Mutations in a helical minibinder against a bacterial nucleotidyltransferase domain protein

The target was a bacterial protein containing a polymerase beta nucleotidyltransferase domain. Its binding site spanned helices, strands and loops, with aromatic and aliphatic side chains lying beside acidic ones. The binder had 94 residues and met this site with two helices. No binding was measured, and every structure and outcome described here was computed.

Target sequence: MTVYRRTAHARWERERMALGKRRERAWEVARSAARMLREEFGARRIIAFGSLAHGAWFTARSDIDLAVEGLPPGVIWEAWSKVERALSEFEIDLIEVETTPESLWKEIEKWGISL

Starting binder sequence: EEEEEEEEDETDEERRRRLRFLKAELETKIGKVERKLEEWMREYERKREKRRRRGGDDDDEDAELRYALFFVKAFSPQLASMRRQLRRLERLLR

This is the structural model for those sequences.
Amino acid sequence: MTVYRRTAHARWERERMALGKRRERAWEVARSAARMLREEFGARRIIAFGSLAHGAWFTARSDIDLAVEGLPPGVIWEAWSKVERALSEFEIDLIEVETTPESLWKEIEKWGISL
Amino acid sequence: EEEEEEEEDETDEERRRRLRFLKAELETKIGKVERKLEEWMREYERKREKRRRRGGDDDDEDAELRYALFFVKAFSPQLASMRRQLRRLERLLR
């Protein structure tokens, strides 16, 4: 019993540390994506939301969820594709603020984290 | 005024290749969004049933339910927009 508990605890600790490092890496990727969106596509504001912003829900399978404001109309697909090709370590979900209902945008603004 | 001719060097063949590439990328993103909506709907129903069975008084569970529903509400209009853009690309490629 004791040996099995120590082995399970050690595995849990390694998994917890690996997830923490993955979350830190996800934040680095999110900041890089935001920089690309501003510098290459003229985005005005980028907000991280979802499990990255709400750390209790972050898992090894979590995507990076970003809301972007200020892209020219029709550009989001090219911007999204370029960001994913350059930063392919994570799946990146990109939503356009201009097509998001105002009540949902207010939630993103309130609970998200500006990049 | 001839300072504005910069972006018109693309041949019809190059333009169509670029449009086909964009269409394929958009189809991939549509599939991704459809999959995520299905996943979030399942998570929402699962969390809602779990909350109902447990008496529904946990603020953290309420936040998780609200967040799952938030994703469904955020991606549904974007999927509609993406589908409109796909039809536009299809028309341009006819």

In the starting model, binder helix 1 ran along the target's W77 and W80 and formed salt bridges with its D63, E84 and D93. Helix 2 covered the target's F49, W57, I95, L104 and I108. Each variant was made from the best design so far and compared with it. All mutations refer to the binder.

(1) With L22H in helix 1 and F70T in helix 2, computed binding went down. L22 had rested against the target's E78, and F70 against its F49, L104, E107 and I108. The variant could not be placed reliably on the target, so its new contacts were unknown. A small, polar threonine would cover little of that mostly hydrophobic patch, although L22H may also have contributed.

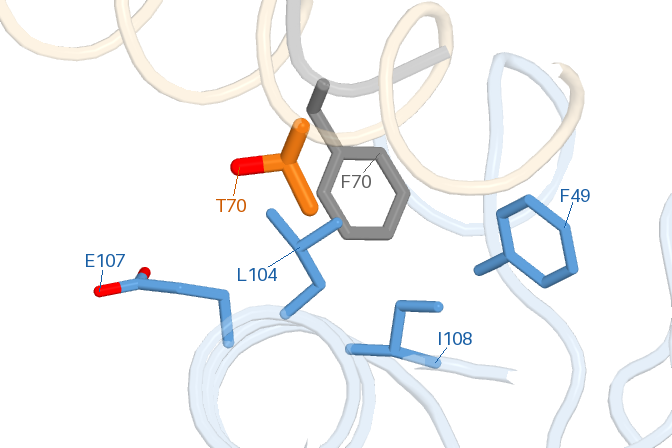
The F70T site with target residues F49, L104, E107 and I108, showing the old side chain in gray, the new one in orange and the target's residues in blue. These views use one predicted model apiece and draw its polar contacts as dashes; only those that persist from model to model count as bonds in the text.

(2) F21I and K32P, both in helix 1, were together expected to hurt binding. F21 had no lasting contact, whereas K32 lay against the target's W80, formed salt bridges with E84 and D93, and hydrogen bonded to the I92 backbone. No dependable complex emerged. Proline removes the charge and tends to break a helix, making K32P the likelier cause.

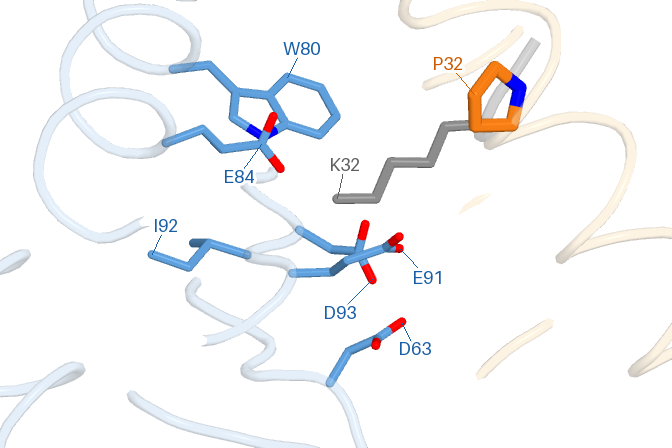
K32P near the target's W80, E84, I92 and D93.

(3) Combining K36L in helix 1 with F71M and Q78K in helix 2 lowered computed binding. K36 had paired with the target's D63 and D93, F71 had covered its F49, G50 and D65, and Q78 had contacted its I95 while hydrogen bonding to the backbone of L94 and E96. A charge, a ring and an amide were replaced at once, and with the bound arrangement uncertain, their effects could not be separated.

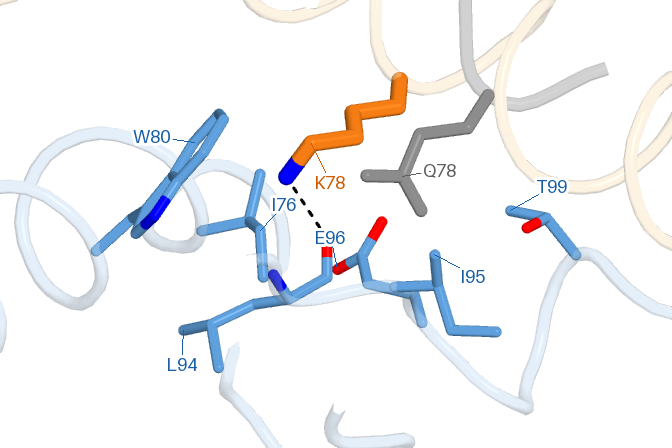
Q78K beside the target's L94, I95 and E96.

(4) R35K and M41Q in helix 1, with A63Q in helix 2, left computed binding about the same. Positions 35 and 41 made no consistent contact before or after, and position 63 lost only a faint touch on the target's W57. These positions seemed peripheral, and the mutations were not kept.

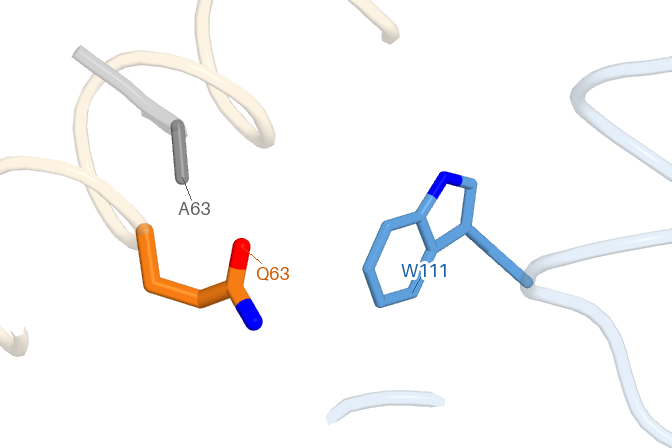
A63Q shown with the target's W111.

(5) The helix 2 pair F70Y and A74F was expected to hurt. F70 had occupied the hydrophobic patch around the target's L104, while A74, one turn away, only grazed L104 and I95. The model gave no trustworthy placement. An added hydroxyl and a second large ring may have been more than this surface could accommodate.

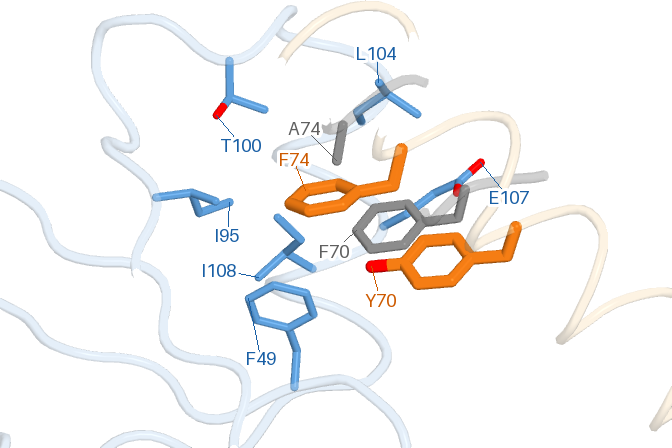
F70Y and A74F among the target's F49, I95, L104 and I108.

(6) For K36R in helix 1 and F71Y in helix 2, computed binding held roughly level. R36 retained the salt bridges to the target's D63 and D93 and also reached E91. Y71 hydrogen bonded to the target's D65 but left F49 and G50, and binder M82 lost contact with the target's W77. Polar gains may have offset lost packing. Neither mutation was retained.

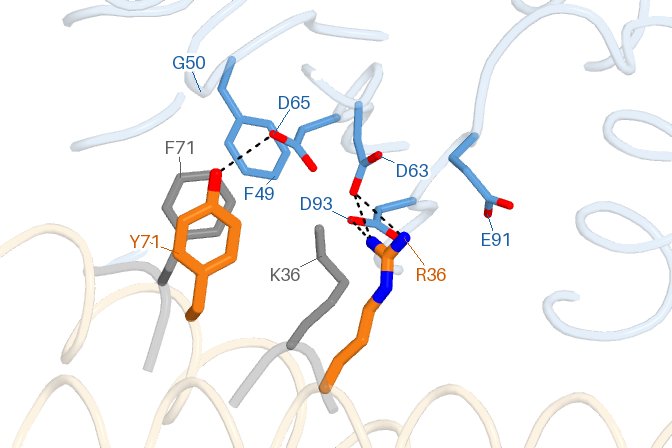
K36R and F71Y with the target's F49, D63, D65, E91 and D93.

(7) E64D and F71D, both in helix 2, sent computed binding down. E64 had leaned on the target's W57, and F71 on its F49, G50 and D65. New contacts could not be assigned with confidence. Aspartate at 71 would remove the ring and put a negative charge near the target's D65, a plausible source of repulsion.

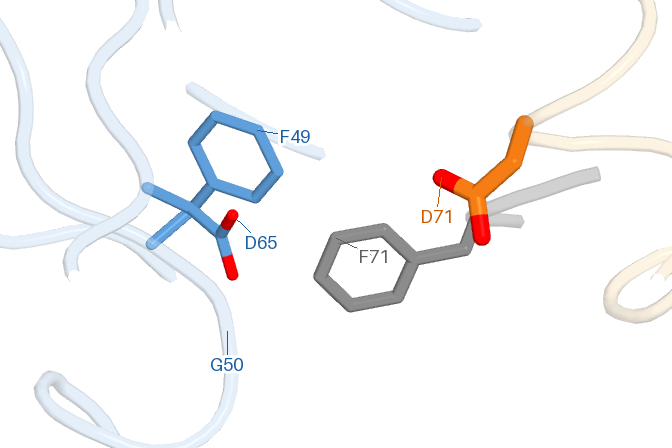
F71D next to the target's F49, G50 and D65.

(8) When L26M and K32E in helix 1 were joined by F71L in helix 2, computed binding fell. L26 had contacted the target's W77, K32 its E84 and D93, and F71 the surface around its F49. The binder found no well-defined position. Reversing a charge that faced acidic residues was an obvious suspect, but losing the ring at 71 or altering L26 could also have mattered.

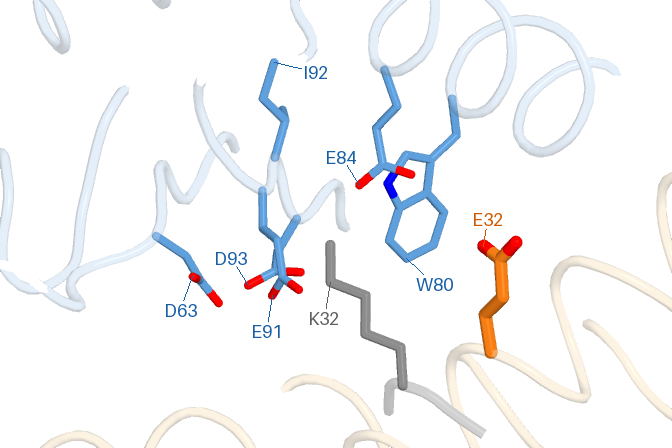
K32E facing the target's W80, E84 and D93.

(9) E25N in helix 1, with E64A and P77N in helix 2, made little difference to computed binding. N25 gave up a hydrogen bond to the target's S81 and only skimmed the surface, while A64 and N77 still met the target's W57 and P101, respectively. Binder F75 lost the target's I95, and binder Q78 its bond to the E96 backbone. These losses appeared tolerable, and the starting design remained the best design so far.

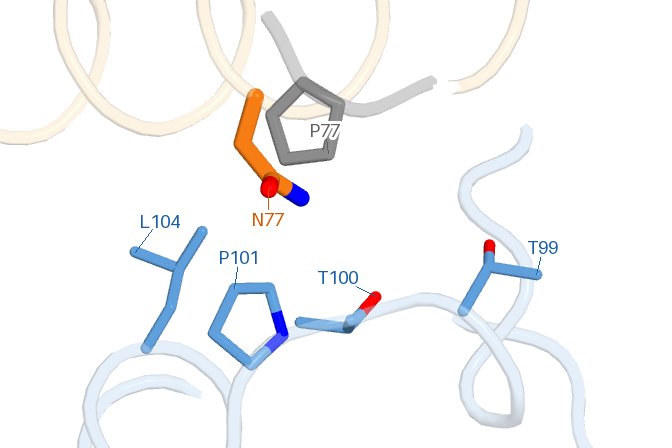
P77N with the target's T99, T100, P101 and L104.

(10) With K29I in helix 1 and Y67N in helix 2, computed binding went up. I29 surrendered the lysine's salt bridge to the target's E84 but nestled against W77, W80 and S81, and binder F75 also reached W80. N67 abandoned the tyrosine's contacts with the target's G50 and W57, while binder F70 and F71 lost the target's E107 and G50, respectively. Hydrophobic packing beside the tryptophans may have outweighed these losses, though neither mutation was tested alone. Both were carried forward.

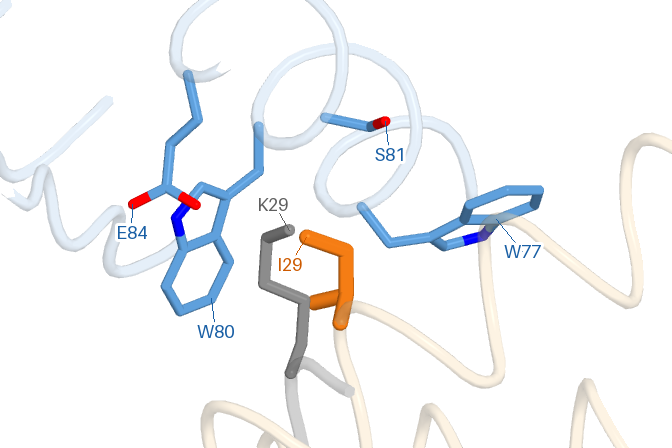
K29I beside the target's W77, W80, S81 and E84.

(11) E6I in the N-terminal loop and L22D in helix 1 were expected to help. Position 6 stayed clear of the target, and D22 lay against the target's W77 just as L22 had in the best design so far. The contacts did not explain the gain. Both mutations were kept.

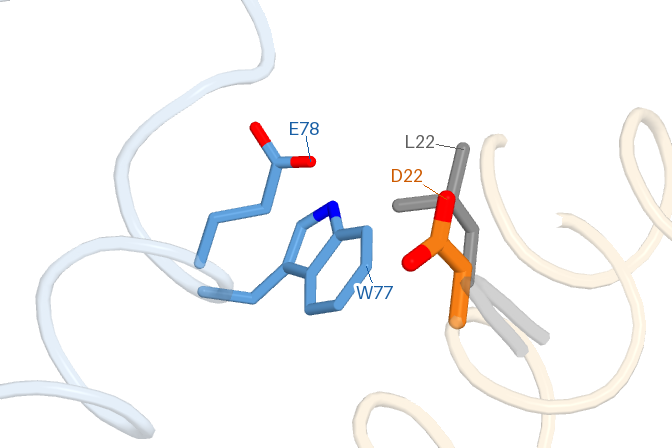
L22D near the target's W77 and E78.

(12) L26I in helix 1 plus F70Y in helix 2 brought computed binding down. I26 preserved the contact with the target's W77, but Y70 held only L104, losing F49 and I108. Binder F71 and A74 gained contact with the target's I95, binder Q78 met E96, and F71 left D65. As in variant 5, the hydroxyl may have suited the hydrophobic patch poorly. The mutations were dropped.

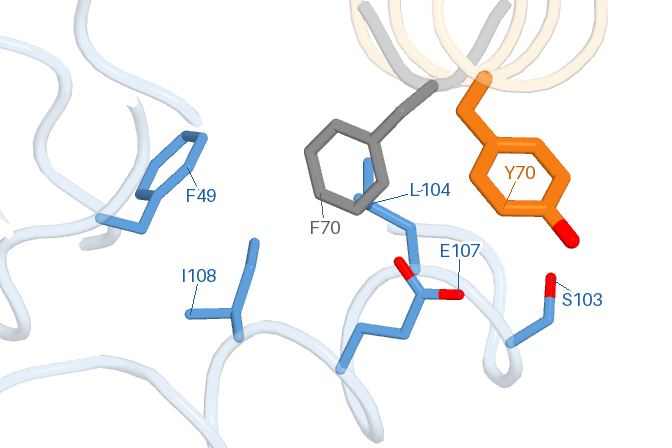
F70Y with the target's F49, L104 and I108.

(13) Three mutations, E2P in the N-terminal loop, T28R in helix 1 and A74I in helix 2, raised computed binding. P2 remained away from the interface. Unlike the threonine, R28 reached the target, hydrogen bonding to S81 and pairing with E84, albeit near the positive R85. I74 settled onto the target's I95 and L104, which alanine had only brushed. Binder Q78 gained contacts with the target's I95, E96 and T99 but released the L94 backbone, and binder K32 lost its links to I92 and D93. The new salt bridge and the fuller hydrophobic contact could each have helped. All three mutations were carried forward.

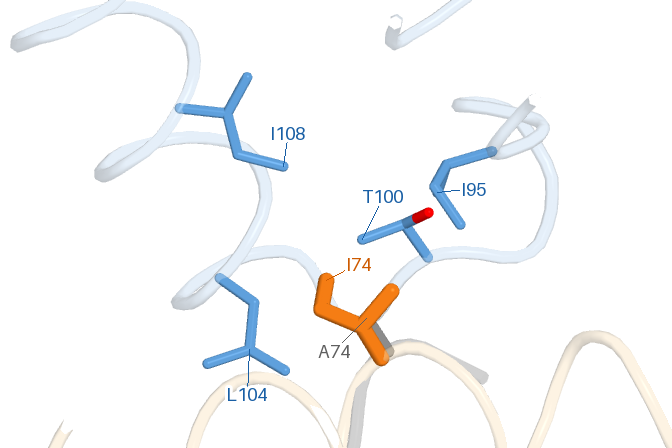
A74I among the target's I95, T100, L104 and I108.

(14) K36R in helix 1, with F71Y and Q78N in helix 2, was expected to hurt. R36 kept the salt bridges to the target's D63, E91 and D93, and Y71 retained F49 while adding a hydrogen bond to D65. N78 still bonded to the target's E96 backbone but no longer to T99 or T100. Because the first two mutations had been neutral together in variant 6, on an earlier design, the shorter amide at 78 was the probable cause.

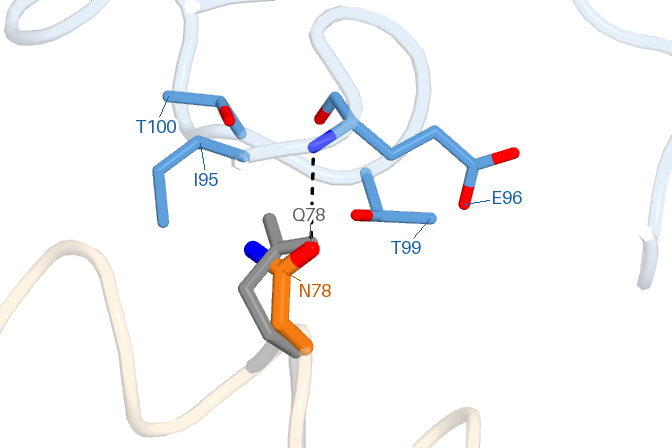
Q78N alongside the target's I95, E96, T99 and T100.

(15) After A63Q and M82F in helix 2, computed binding was essentially unchanged. Q63 made firmer contact with the target's W57, and F82 extended from the target's W80 to I76 and W77. Meanwhile, binder I29 lost the target's S81, and binder Q78 traded packing against I95 and E96 for a bond to the L94 backbone. The added bulk seemed to redistribute contacts without net benefit, and neither mutation was kept.

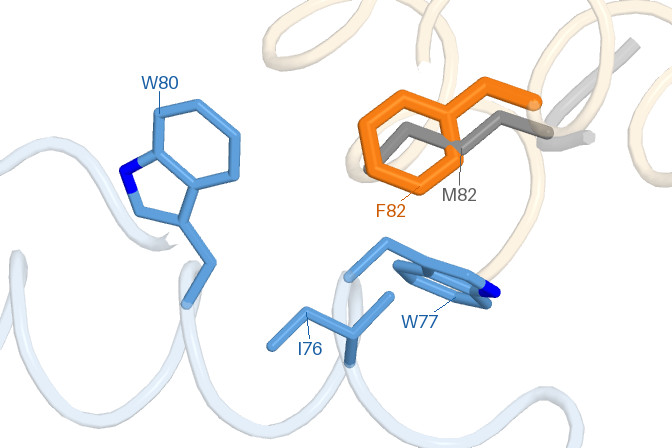
M82F with the target's I76, W77 and W80.

(16) With R28T in helix 1 and I74Y and Q85Y in helix 2, computed binding went down sharply. R28 had engaged the target's S81 and E84, I74 its I95 and L104, and Q85 had touched its G74 and hydrogen bonded to W77. No reliable complex was predicted. Threonine at 28 had been compatible with earlier designs, so crowding by the tyrosines was a reasonable inference, consistent with the ring at 74 in variant 5.

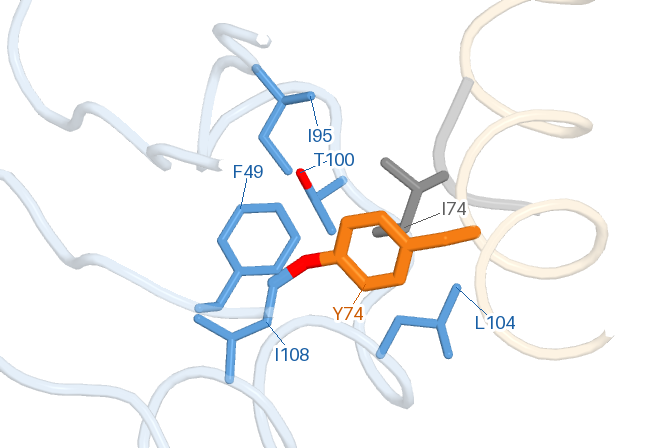
I74Y amid the target's F49, I95, L104 and I108.

(17) Q78H, S81N and Q85H, all in helix 2, were expected to hurt badly. H78 still touched the target's I95 but lost the hydrogen bonds to the E96 backbone, T99 and T100. N81, like the serine, only grazed the target's E96 and T99, and H85 rested on W77 without the former hydrogen bond. In helix 1, E25 lost the target's W77 and R28 its bond to the target's S81. The rigid histidine rings apparently could not reproduce the glutamines' hydrogen bonds.

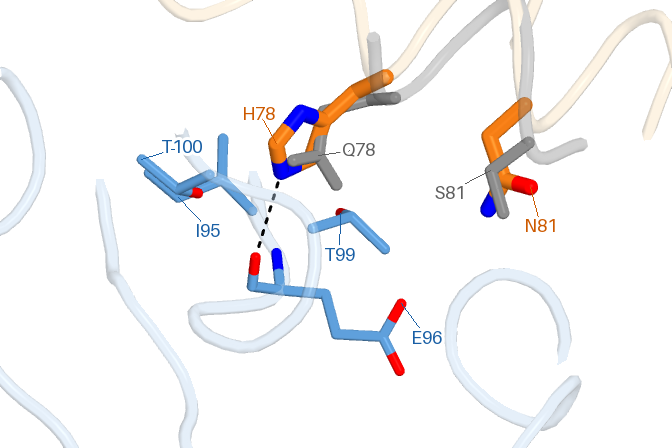
Q78H and S81N near the target's I95, E96, T99 and T100.

The best design overall was variant 13, which carried E2P, E6I, L22D, T28R, K29I, Y67N and A74I. Its computed binding was far above that of the starting design, and its interface was predicted with confidence.

Final binder sequence: EPEEEIEEDETDEERRRRLRFDKAELERIIGKVERKLEEWMREYERKREKRRRRGGDDDDEDAELRNALFFVKIFSPQLASMRRQLRRLERLLR

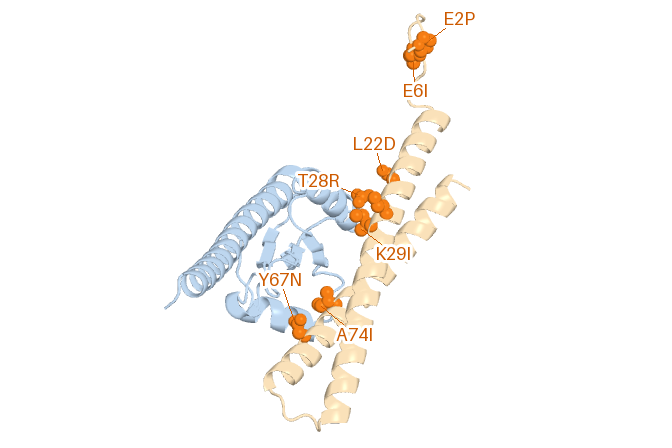
The whole final complex, with the target in pale blue, the binder in pale orange and the side chains that differ from the start as orange spheres.

Since mutations always came in groups, the preferences at single positions remained inferences. On helix 1, the predictions favored hydrophobic side chains against the target's W77 and W80, supplied by L26, I29 and V33. They also favored positive charges at 28, 32 and 36, facing the target's D63, E84, E91 and D93, with arginine tolerated in place of lysine at 36.

On helix 2, the predictions favored phenylalanine at 70 and a medium-sized aliphatic residue such as isoleucine at 74, together covering the target's F49, I95, L104 and I108. An aromatic ring suited 71, and glutamine at 78 provided the reach to hydrogen bond with the target's E96 backbone, T99 and T100. Glutamine was also preferred at 85, beside the target's W77. The changes to avoid, on these predictions, were proline or glutamate at 32, aspartate at 71, threonine or tyrosine at 70, large rings at 74, and lysine, asparagine or histidine at 78.